The target was DNA protection during starvation protein, from bacteria.

Target sequence: MKTSIGIKDADLKKVAKLLNVLLADEHILYMKTRNAHWNVEGADFHAAHLFLESQYDELAEVIDEIAERVRTLGHYAVGTFDKYLKLTRLTESTSEKTDSQSYYKELLADHEAIAMALRADISVVEETADNGTEDFLVGLLEKHEKMAWMLRAHFIK

Starting minibinder sequence: MDFFDVLDEREENPDFDIDTFIEKLLNLPDGPHADAYREYAAAQAARRAEERERAERLGLPVI

Here is the predicted structure of the unmutated complex.
């Protein structure tokens, strides 16, 4: 059944496309965060292990919310790794180091990249009637800014 | 040309890597939202250049 929620079909398609790119980004970041959680080593292992778990748990919730927003707009969420790799604005991990600070630096950069991408995506959605997606993206921006702060706080400089 | 045109080009070309994507966004012509995507691209280009320089200095694999 087609949606009738006061948003033009062309704008529904455009916003769904942006959300699916973001969905890809979040899956890449989720897996990088899980990889760090599994493989971190060092004297701070226990704290790092739990901290990284708290972050990917939040990302798992974010992932579900994005996919369901795509469905709410009447489009299908992307659900294959192959498509995620072709859509994402992030890169998979290149680090061979397993210390917490190396992982945190990589993850921090990704959260900051997503925050900047979200600011650009919000400007696109602002031109549509999709006030709901605009508000949703602003909420995600705040979440990523907070998660970035939590990572950044591990660095003295 | 806009962000969506670059996305379409990437989907059509399986060898279109992230550095090509960043370069395309960095060179978006003036237009709606172009400044925001160029700003994102400039930040990512700078970060990746710093990562390459650090990797070379430390003898690590270069991206």
């Amino acid at each position: 059944m087609k949606t009738s929620i006061g948003i033009k079909d062309a704008d529904l398609k455009k916003v769904a496309k942006l959300l699916n790119v973001l969905l890809a980004d979040e899956h890449i970041l989720y897996m990088k965060t899980r990889n760090a959680h599994w493989n971190v080593e060092g004297a701070d292992f226990h704290a790092a292990h739990l901290f990284l778990e708290s972050q990917y748990d939040e990302l798992a919730e974010v992932i579900d919310e994005i996919a369901e927003r795509v469905r709410t707009l009447g489009h299908y969420a992307v659900g294959t790794f192959d498509k995620y790799l072709k859509l994402t604005r992030l890169t998979e991990s290149t680090s061979e180091k397993t210390d917490s600070q190396s992982y945190y630096k990589e993850l921090l950069a990704d959260h900051e990249a997503i925050a900047m991408a979200l600011r650009a995506d919000i400007s696109v959605v602002e031109e549509t009637a999709d006030n709901g997606t605009e508000d949703f993206l602003v909420g995600l921006l705040e979440k990523h800014e907070k998660m970035a702060w939590m990572l950044r706080a591990h660095f003295i400089k | 040309m806009d962000f969506f045109d670059v996305l379409d080009e990437r989907e059509e070309n399986p060898d279109f890597d992230i550095d090509t994507f960043i370069e395309k966004l960095l060179n978006l012509p003036d237009g709606p939202h172009a400044d925001a995507y160029r700003e994102y691209a400039a930040a990512q280009a700078a970060r990746r250049a710093e990562e390459r320089e650090r990797a070379e200095r430390l003898g690590l694999p270069v991206i």

All structures described here, and all gains, losses and neutral results, were computed rather than measured.

The first design carried p.Ala36Tyr in the binder's third helix, where alanine had rested against target Ala120. As far as binding the target went, the edit was predicted to be neutral, and the starting sequence remained the parent, the best design so far. Tyrosine kept that contact and also reached target Arg119 and Ser123, so there seemed to be room for a ring but little reward for it.

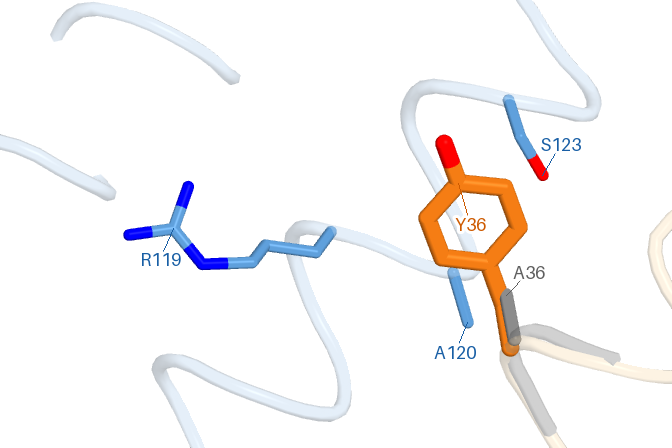
The p.Ala36Tyr edit, with the old side chain in gray, the new one in orange, and target Arg119, Ala120 and Ser123 in blue. In every panel, a dashed line is a polar contact in that particular model; the text goes by what most predictions agree on, which may be fewer bonds.

Next came p.Phe4Asp in the first helix, where the phenylalanine lay among target Lys14, Lys17, Leu18 and Val124. The edit likely disfavored complex formation by a wide margin and was dropped. The binder could no longer be placed reliably on the target. Despite the nearby lysines, a short carboxylate was probably a poor replacement for a ring covering nonpolar surface.

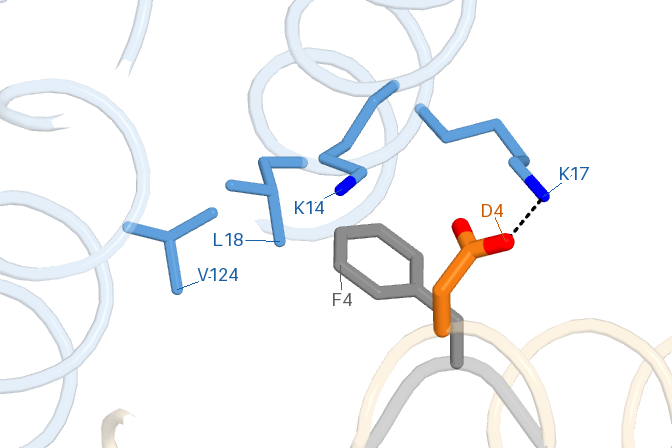
The p.Phe4Asp site with target Lys14, Lys17, Leu18 and Val124.

With p.Phe4Gln, the same ring, set against target Leu18, Val124 and the lysines, gave way to an uncharged amide. This raised a flag for a large predicted affinity loss, and the parent stood. Again no dependable bound arrangement emerged, which suggested that losing the ring mattered even when no charge was introduced.

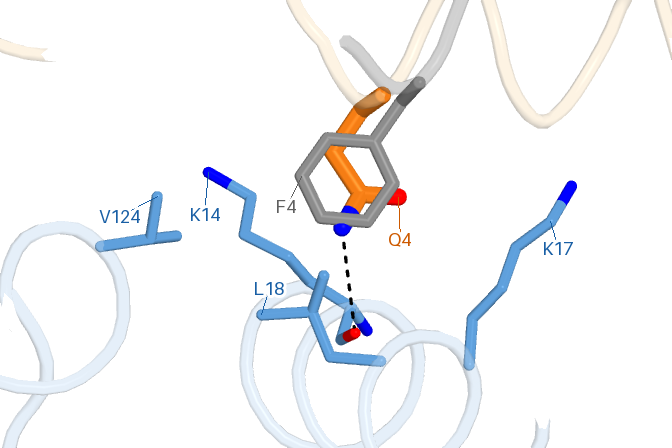
The p.Phe4Gln site with target Lys14, Lys17, Leu18 and Val124.

One residue earlier, p.Phe3Tyr added a hydroxyl to a ring that leaned on target Leu18. For target binding, the edit was predicted to be beneficial, and this design became the parent. Tyrosine held on to Leu18 and formed a hydrogen bond to target Arg89, so the gain plausibly came from adding a polar contact without giving up packing. Along the helix, binder Asp8 gained a salt bridge to target Lys17 and binder Arg10 a hydrogen bond to the backbone of target Leu87, while binder Glu11 lost contact with that leucine.

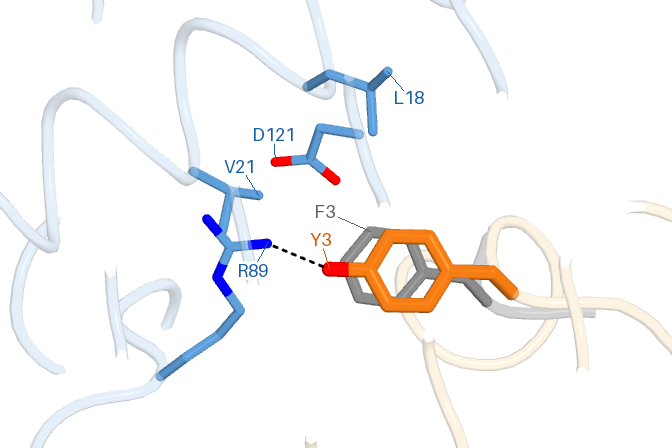
The p.Phe3Tyr edit beside target Leu18, Val21, Arg89 and Asp121.

The following design, p.Tyr3Gln, replaced the tyrosine that linked target Leu18 and Arg89. It likely disfavored complex formation, so Tyr3 stayed. Glutamine kept neither contact and only grazed target Val124, while binder Leu7 came away from target Lys17. A polar group alone seemed insufficient here without a ring to pack and to position it.

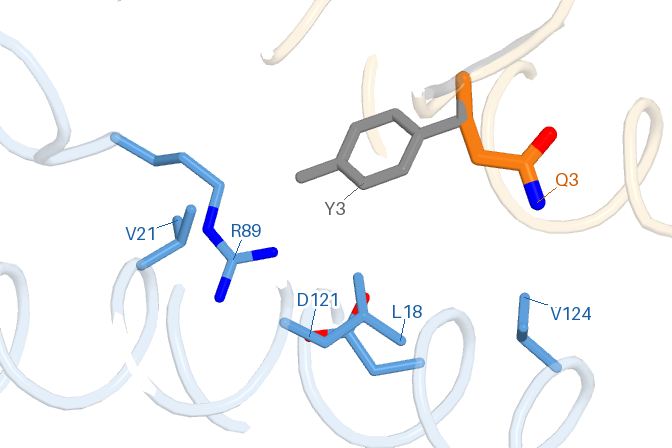
The p.Tyr3Gln edit with target Leu18, Val21, Arg89, Asp121 and Val124.

The p.Phe4Gln edit was then made in the Tyr3 parent, where the phenylalanine still met target Lys14, Lys17, Leu18 and Val124. The prediction flagged a possible affinity loss, and the edit was set aside. This time a complex could be modelled, with glutamine touching only Lys14. Tyr3 may have cushioned the loss, but it did not make up for the missing hydrophobic contacts.

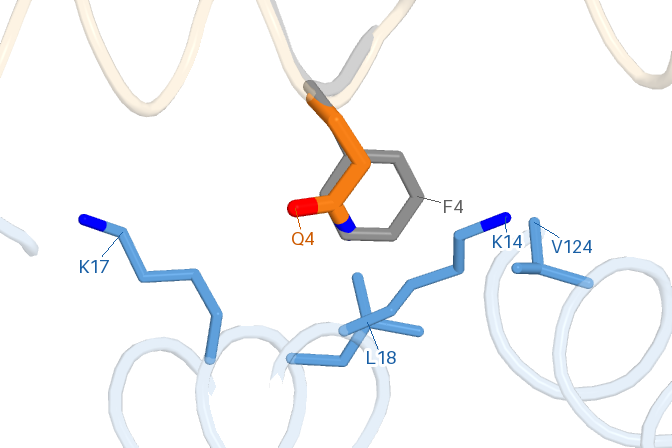
The p.Phe4Gln edit among target Lys14, Lys17, Leu18 and Val124.

Farther along the first helix, p.Arg10Trp replaced an arginine that hydrogen-bonded to the backbone of target Lys86, Leu87 and Thr88. Its computed effect on binding was neutral, and the parent was kept. Tryptophan both bonded to the backbone of Leu87 and Thr88 and lay against those residues, and binder Glu11 regained contact with Leu87. The indole, with its NH donor and broad face, apparently made an even trade for the guanidinium.

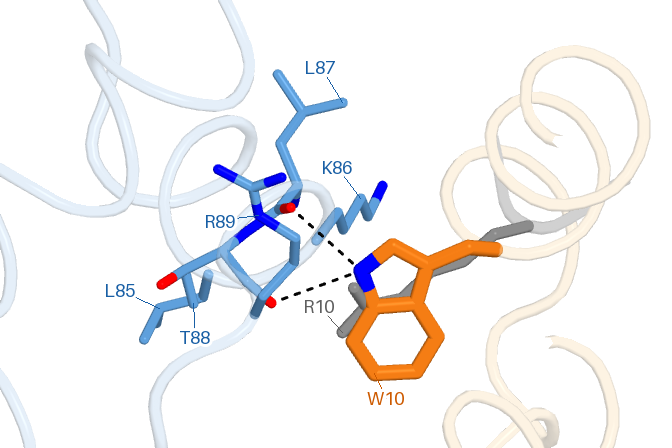
The p.Arg10Trp edit alongside target Leu85 through Arg89.

In the second helix, p.Phe21Tyr added a hydroxyl to a ring that sat against target Arg89. The prediction was that this strongly disfavored complex formation, and it was not carried forward. Tyrosine still touched Arg89, but the binder shifted: its Tyr3 lost the bond to Arg89, its Phe4 left target Lys17, and its Leu7 left target Val21. Perhaps the hydroxyl could not be accommodated in the original arrangement, and making room for it displaced the first helix.

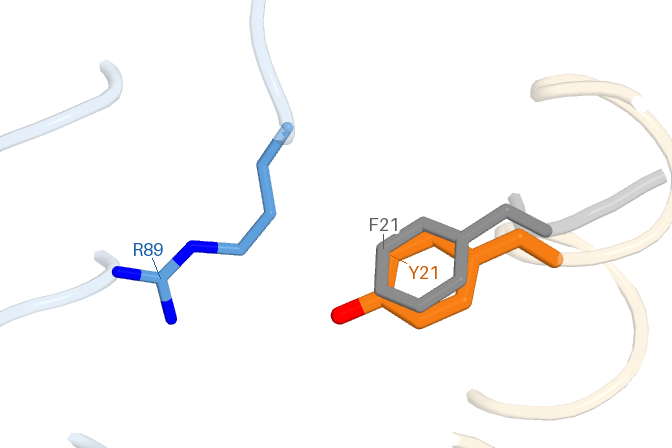
The p.Phe21Tyr edit next to target Arg89.

In the third helix, p.Tyr37Phe removed the hydroxyl from a residue that covered target Ala120 and Val124 and hydrogen-bonded to target Asp121. It drew a flag for a predicted drop in affinity, and Tyr37 was retained. Phenylalanine preserved the packing but had nothing to donate to the carboxylate, making that hydrogen bond the likely source of the difference.

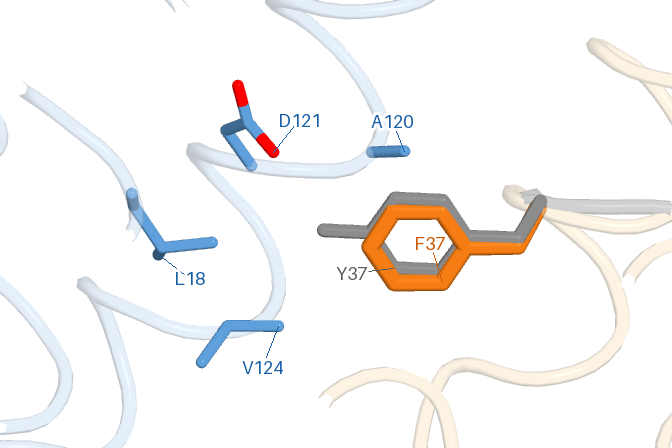
The p.Tyr37Phe edit with target Leu18, Ala120, Asp121 and Val124.

The p.Arg10Ser design shortened the side chain that reached the target backbone from Lys86 to Thr88. Where binding was concerned, the edit was expected to be detrimental, and it was discarded. Serine merely brushed target Lys86, although binder Glu11 again met target Leu87. Serine can donate a hydrogen bond, but it was probably too short to span the gap that arginine and tryptophan had crossed.

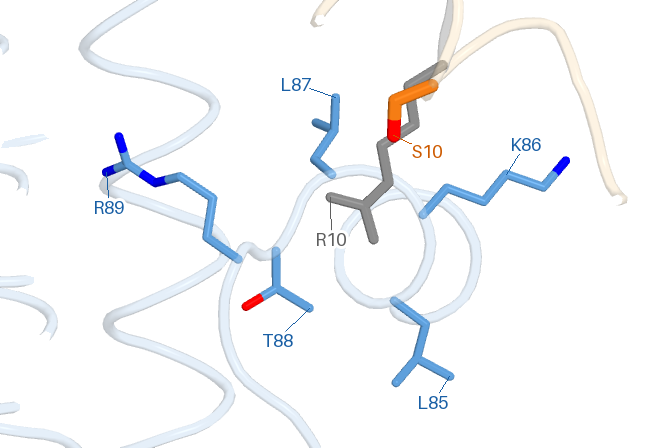
The p.Arg10Ser edit alongside target Leu85 through Arg89.

Then p.Phe4Glu put a glutamate in place of the ring lying among target Lys14, Lys17, Leu18 and Val124. This likely worked against complex formation, and the parent was unchanged. Glutamate touched Lys14 and formed a salt bridge with Lys17, but binder Glu11 lost its own bridge to that lysine, and binder Arg10 lost its bond to target Lys86. In effect one ion pair replaced another while the Leu18 and Val124 contacts vanished, consistent with a need for hydrophobic bulk here.

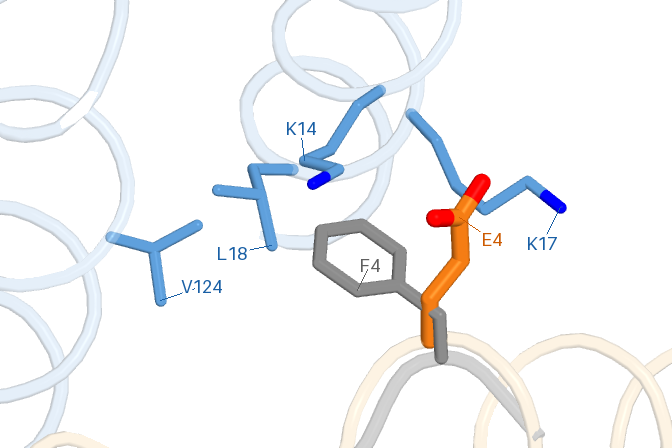
The p.Phe4Glu edit among target Lys14, Lys17, Leu18 and Val124.

A helical turn away, p.Leu7Asp replaced a leucine nestled against target Lys17 and Val21. The flag here was for a large computed loss of affinity, so leucine stayed. No trustworthy placement of the binder was found. Burying a carboxylate against valine would presumably have cost more than the neighboring lysine could repay.

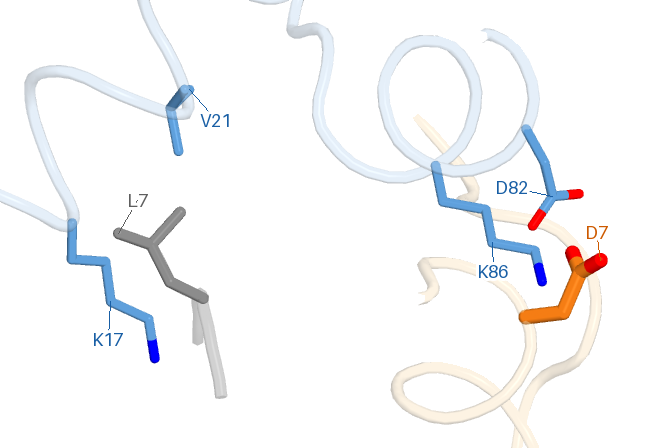
The p.Leu7Asp variant laid onto the parent's pose, with target Lys17, Val21, Asp82 and Lys86.

Back in the third helix, p.Tyr40Trp enlarged a residue that lay over target Ala113, Met116 and Ala117 and hydrogen-bonded to the backbone of target Arg89. In terms of predicted binding the edit was beneficial, and the design, now carrying Tyr3 and Trp40, became the parent. Tryptophan pressed against Arg89, Met116 and Ala117 and bonded to the backbone of Ala113 instead. The small alanines probably left space that the larger ring filled better, enough to outweigh the loss of the salt bridge from binder Asp8 to target Lys17.

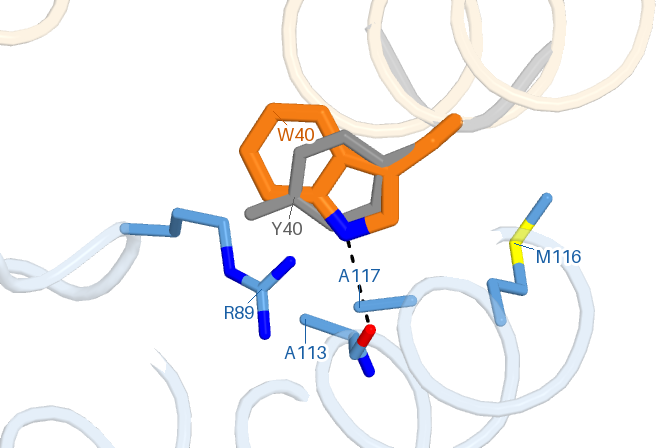
The p.Tyr40Trp edit with target Arg89, Ala113, Met116 and Ala117.

Farther down that helix, p.Arg47His replaced an arginine that touched target Ala109, bonded to its backbone and paired with target Glu112. The edit likely left complex formation unaffected and was not adopted. Histidine kept only the packing against Ala109. The arginine's polar contacts may have been worth little, as is common where water competes for them.

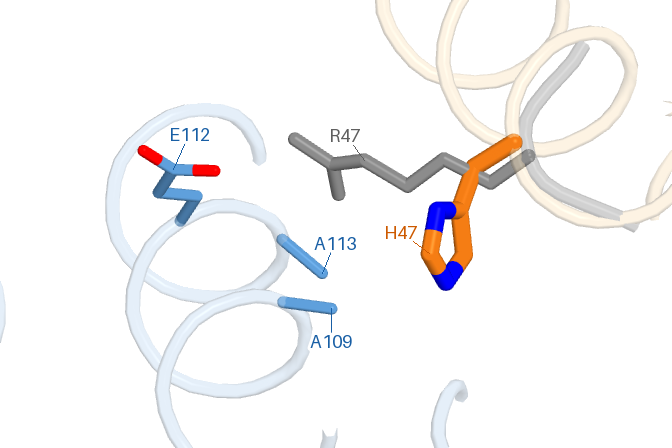
The p.Arg47His edit near target Ala109, Glu112 and Ala113.

At the binder's C terminus, p.Ile63Arg changed a loop residue that only skimmed target Thr94. It was flagged as making no real difference to predicted affinity, and the parent stood. Arginine made fuller contact with Thr94, while binder His33 lost its bond to the backbone of target Ser123. A chain end was perhaps too mobile to contribute much.

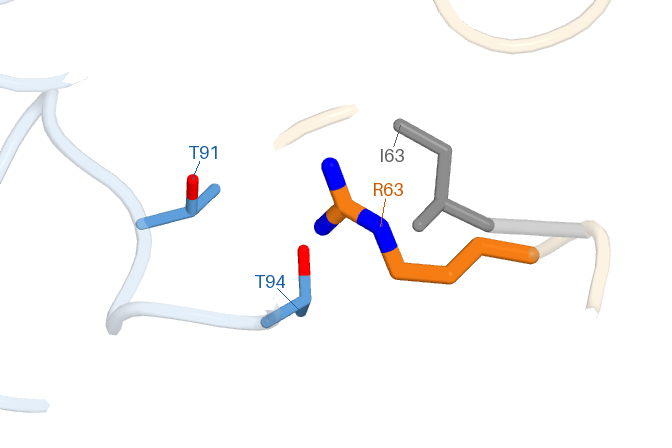
The p.Ile63Arg edit near target Thr91 and Thr94.

The p.Ala36Leu design placed a larger aliphatic group where the third helix met target Ala120. As for binding, the modelled effect was neutral, and alanine was kept. Leucine still touched only Ala120, and the bridge from binder Asp8 to target Lys17 returned. As with tyrosine earlier, extra bulk at this position seemed tolerated but unnecessary.

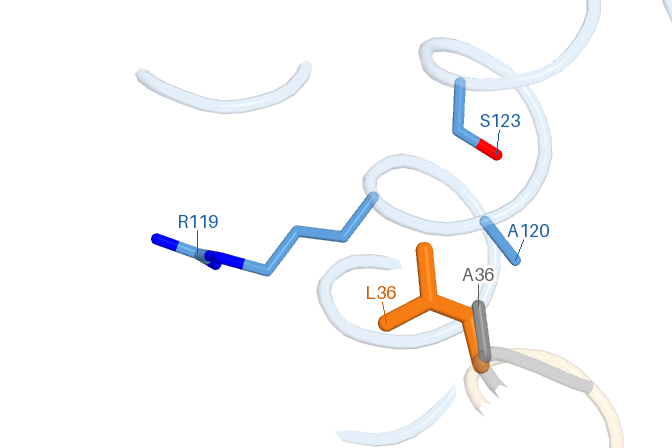
The p.Ala36Leu edit with target Arg119, Ala120 and Ser123.

In the loop before the third helix, p.His33Thr replaced a histidine that contacted target Ser123, Val124 and Glu127, with hydrogen bonds to the serine and glutamate. Complex formation was likely unaffected, and the parent remained. Threonine stayed against Ser123 and Val124 without those bonds, suggesting that they gave little net benefit.

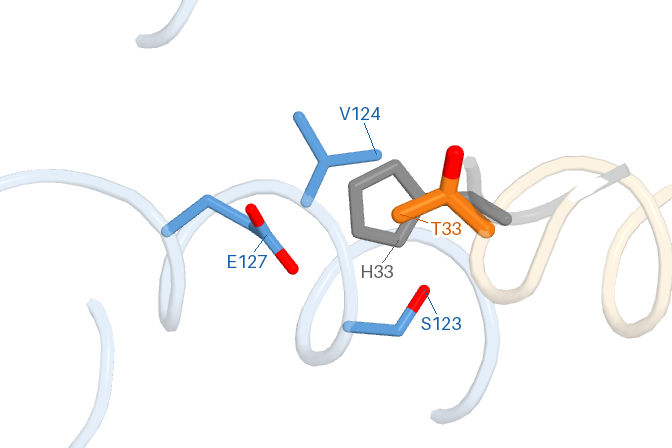
The p.His33Thr edit beside target Ser123, Val124 and Glu127.

With p.Arg10Phe, a plain aromatic ring replaced the first-helix arginine, which in this parent bonded to the backbone of target Lys86 and Thr88. The calculation flagged a possible affinity loss, and the edit was dropped. Phenylalanine rested on Thr88 with no hydrogen bond, and renewed contacts from binder Asp8 to target Lys17 and binder Glu11 to target Leu87 did not compensate. Taken with tryptophan and serine, this implied that the position needed both reach and a donor.

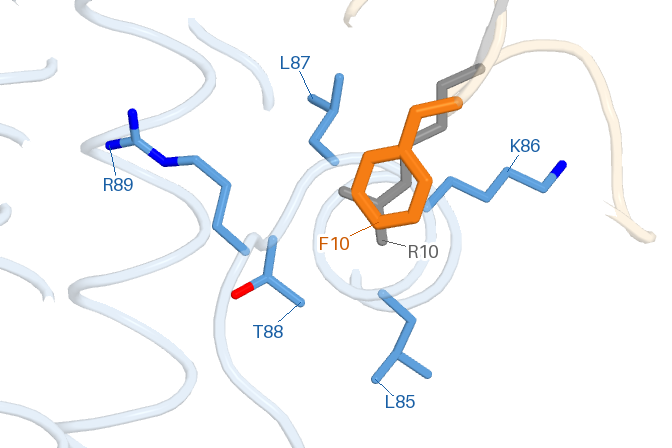
The p.Arg10Phe edit alongside target Leu85 through Arg89.

The p.His33Gln design substituted an amide for the loop histidine that met target Ser123, Val124 and Glu127. As far as binding went, it was predicted to be neutral, and histidine was retained. Like threonine, glutamine touched Ser123 and Val124 without hydrogen bonding, so modest packing appeared to suffice here.

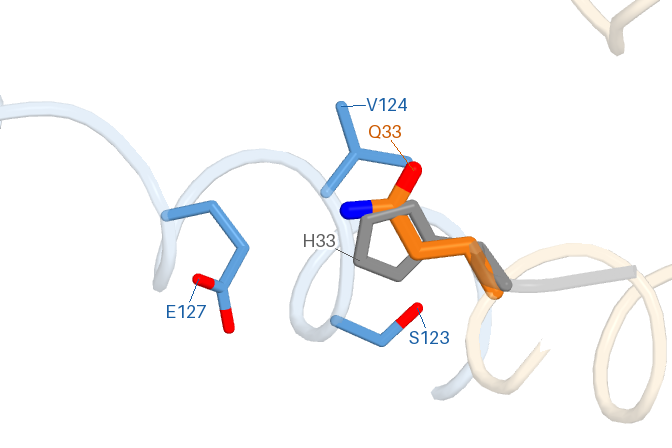
The p.His33Gln edit beside target Ser123, Val124 and Glu127.

The best design overall was p.Phe3Tyr/p.Tyr40Trp, which had a confidently modelled interface and was predicted to bind far better than the starting minibinder.

Its sequence was: MDYFDVLDEREENPDFDIDTFIEKLLNLPDGPHADAYREWAAAQAARRAEERERAERLGLPVI

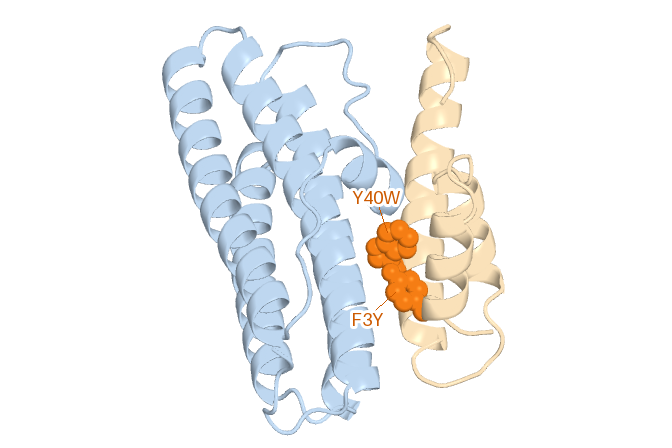
The whole final complex, with the target in pale blue, the binder in pale orange, and binder Tyr3 and Trp40 as orange spheres.

The predictions favored a binder whose first helix covered the nonpolar patch around target Leu18, Val21 and Val124, using Phe4 and Leu7. They also favored aromatic residues that packed and hydrogen-bonded at once: binder Tyr3 between target Leu18 and Arg89, binder Tyr37 reaching target Asp121, and binder Trp40 over target Met116 and Ala117 with a bond to the Ala113 backbone. Binder position 10 appeared to need a long donor, arginine or tryptophan, for the target backbone around Thr88, and position 21 did much better as phenylalanine than as tyrosine. Binder positions 33, 36, 47 and 63 accepted the substitutions tried without predicted gain. The predictions argued against acidic or amide side chains in place of the first helix's packing residues, even near the target's lysines, and against a short or donorless residue at 10, adding a hydroxyl at 21, or removing the one at 37.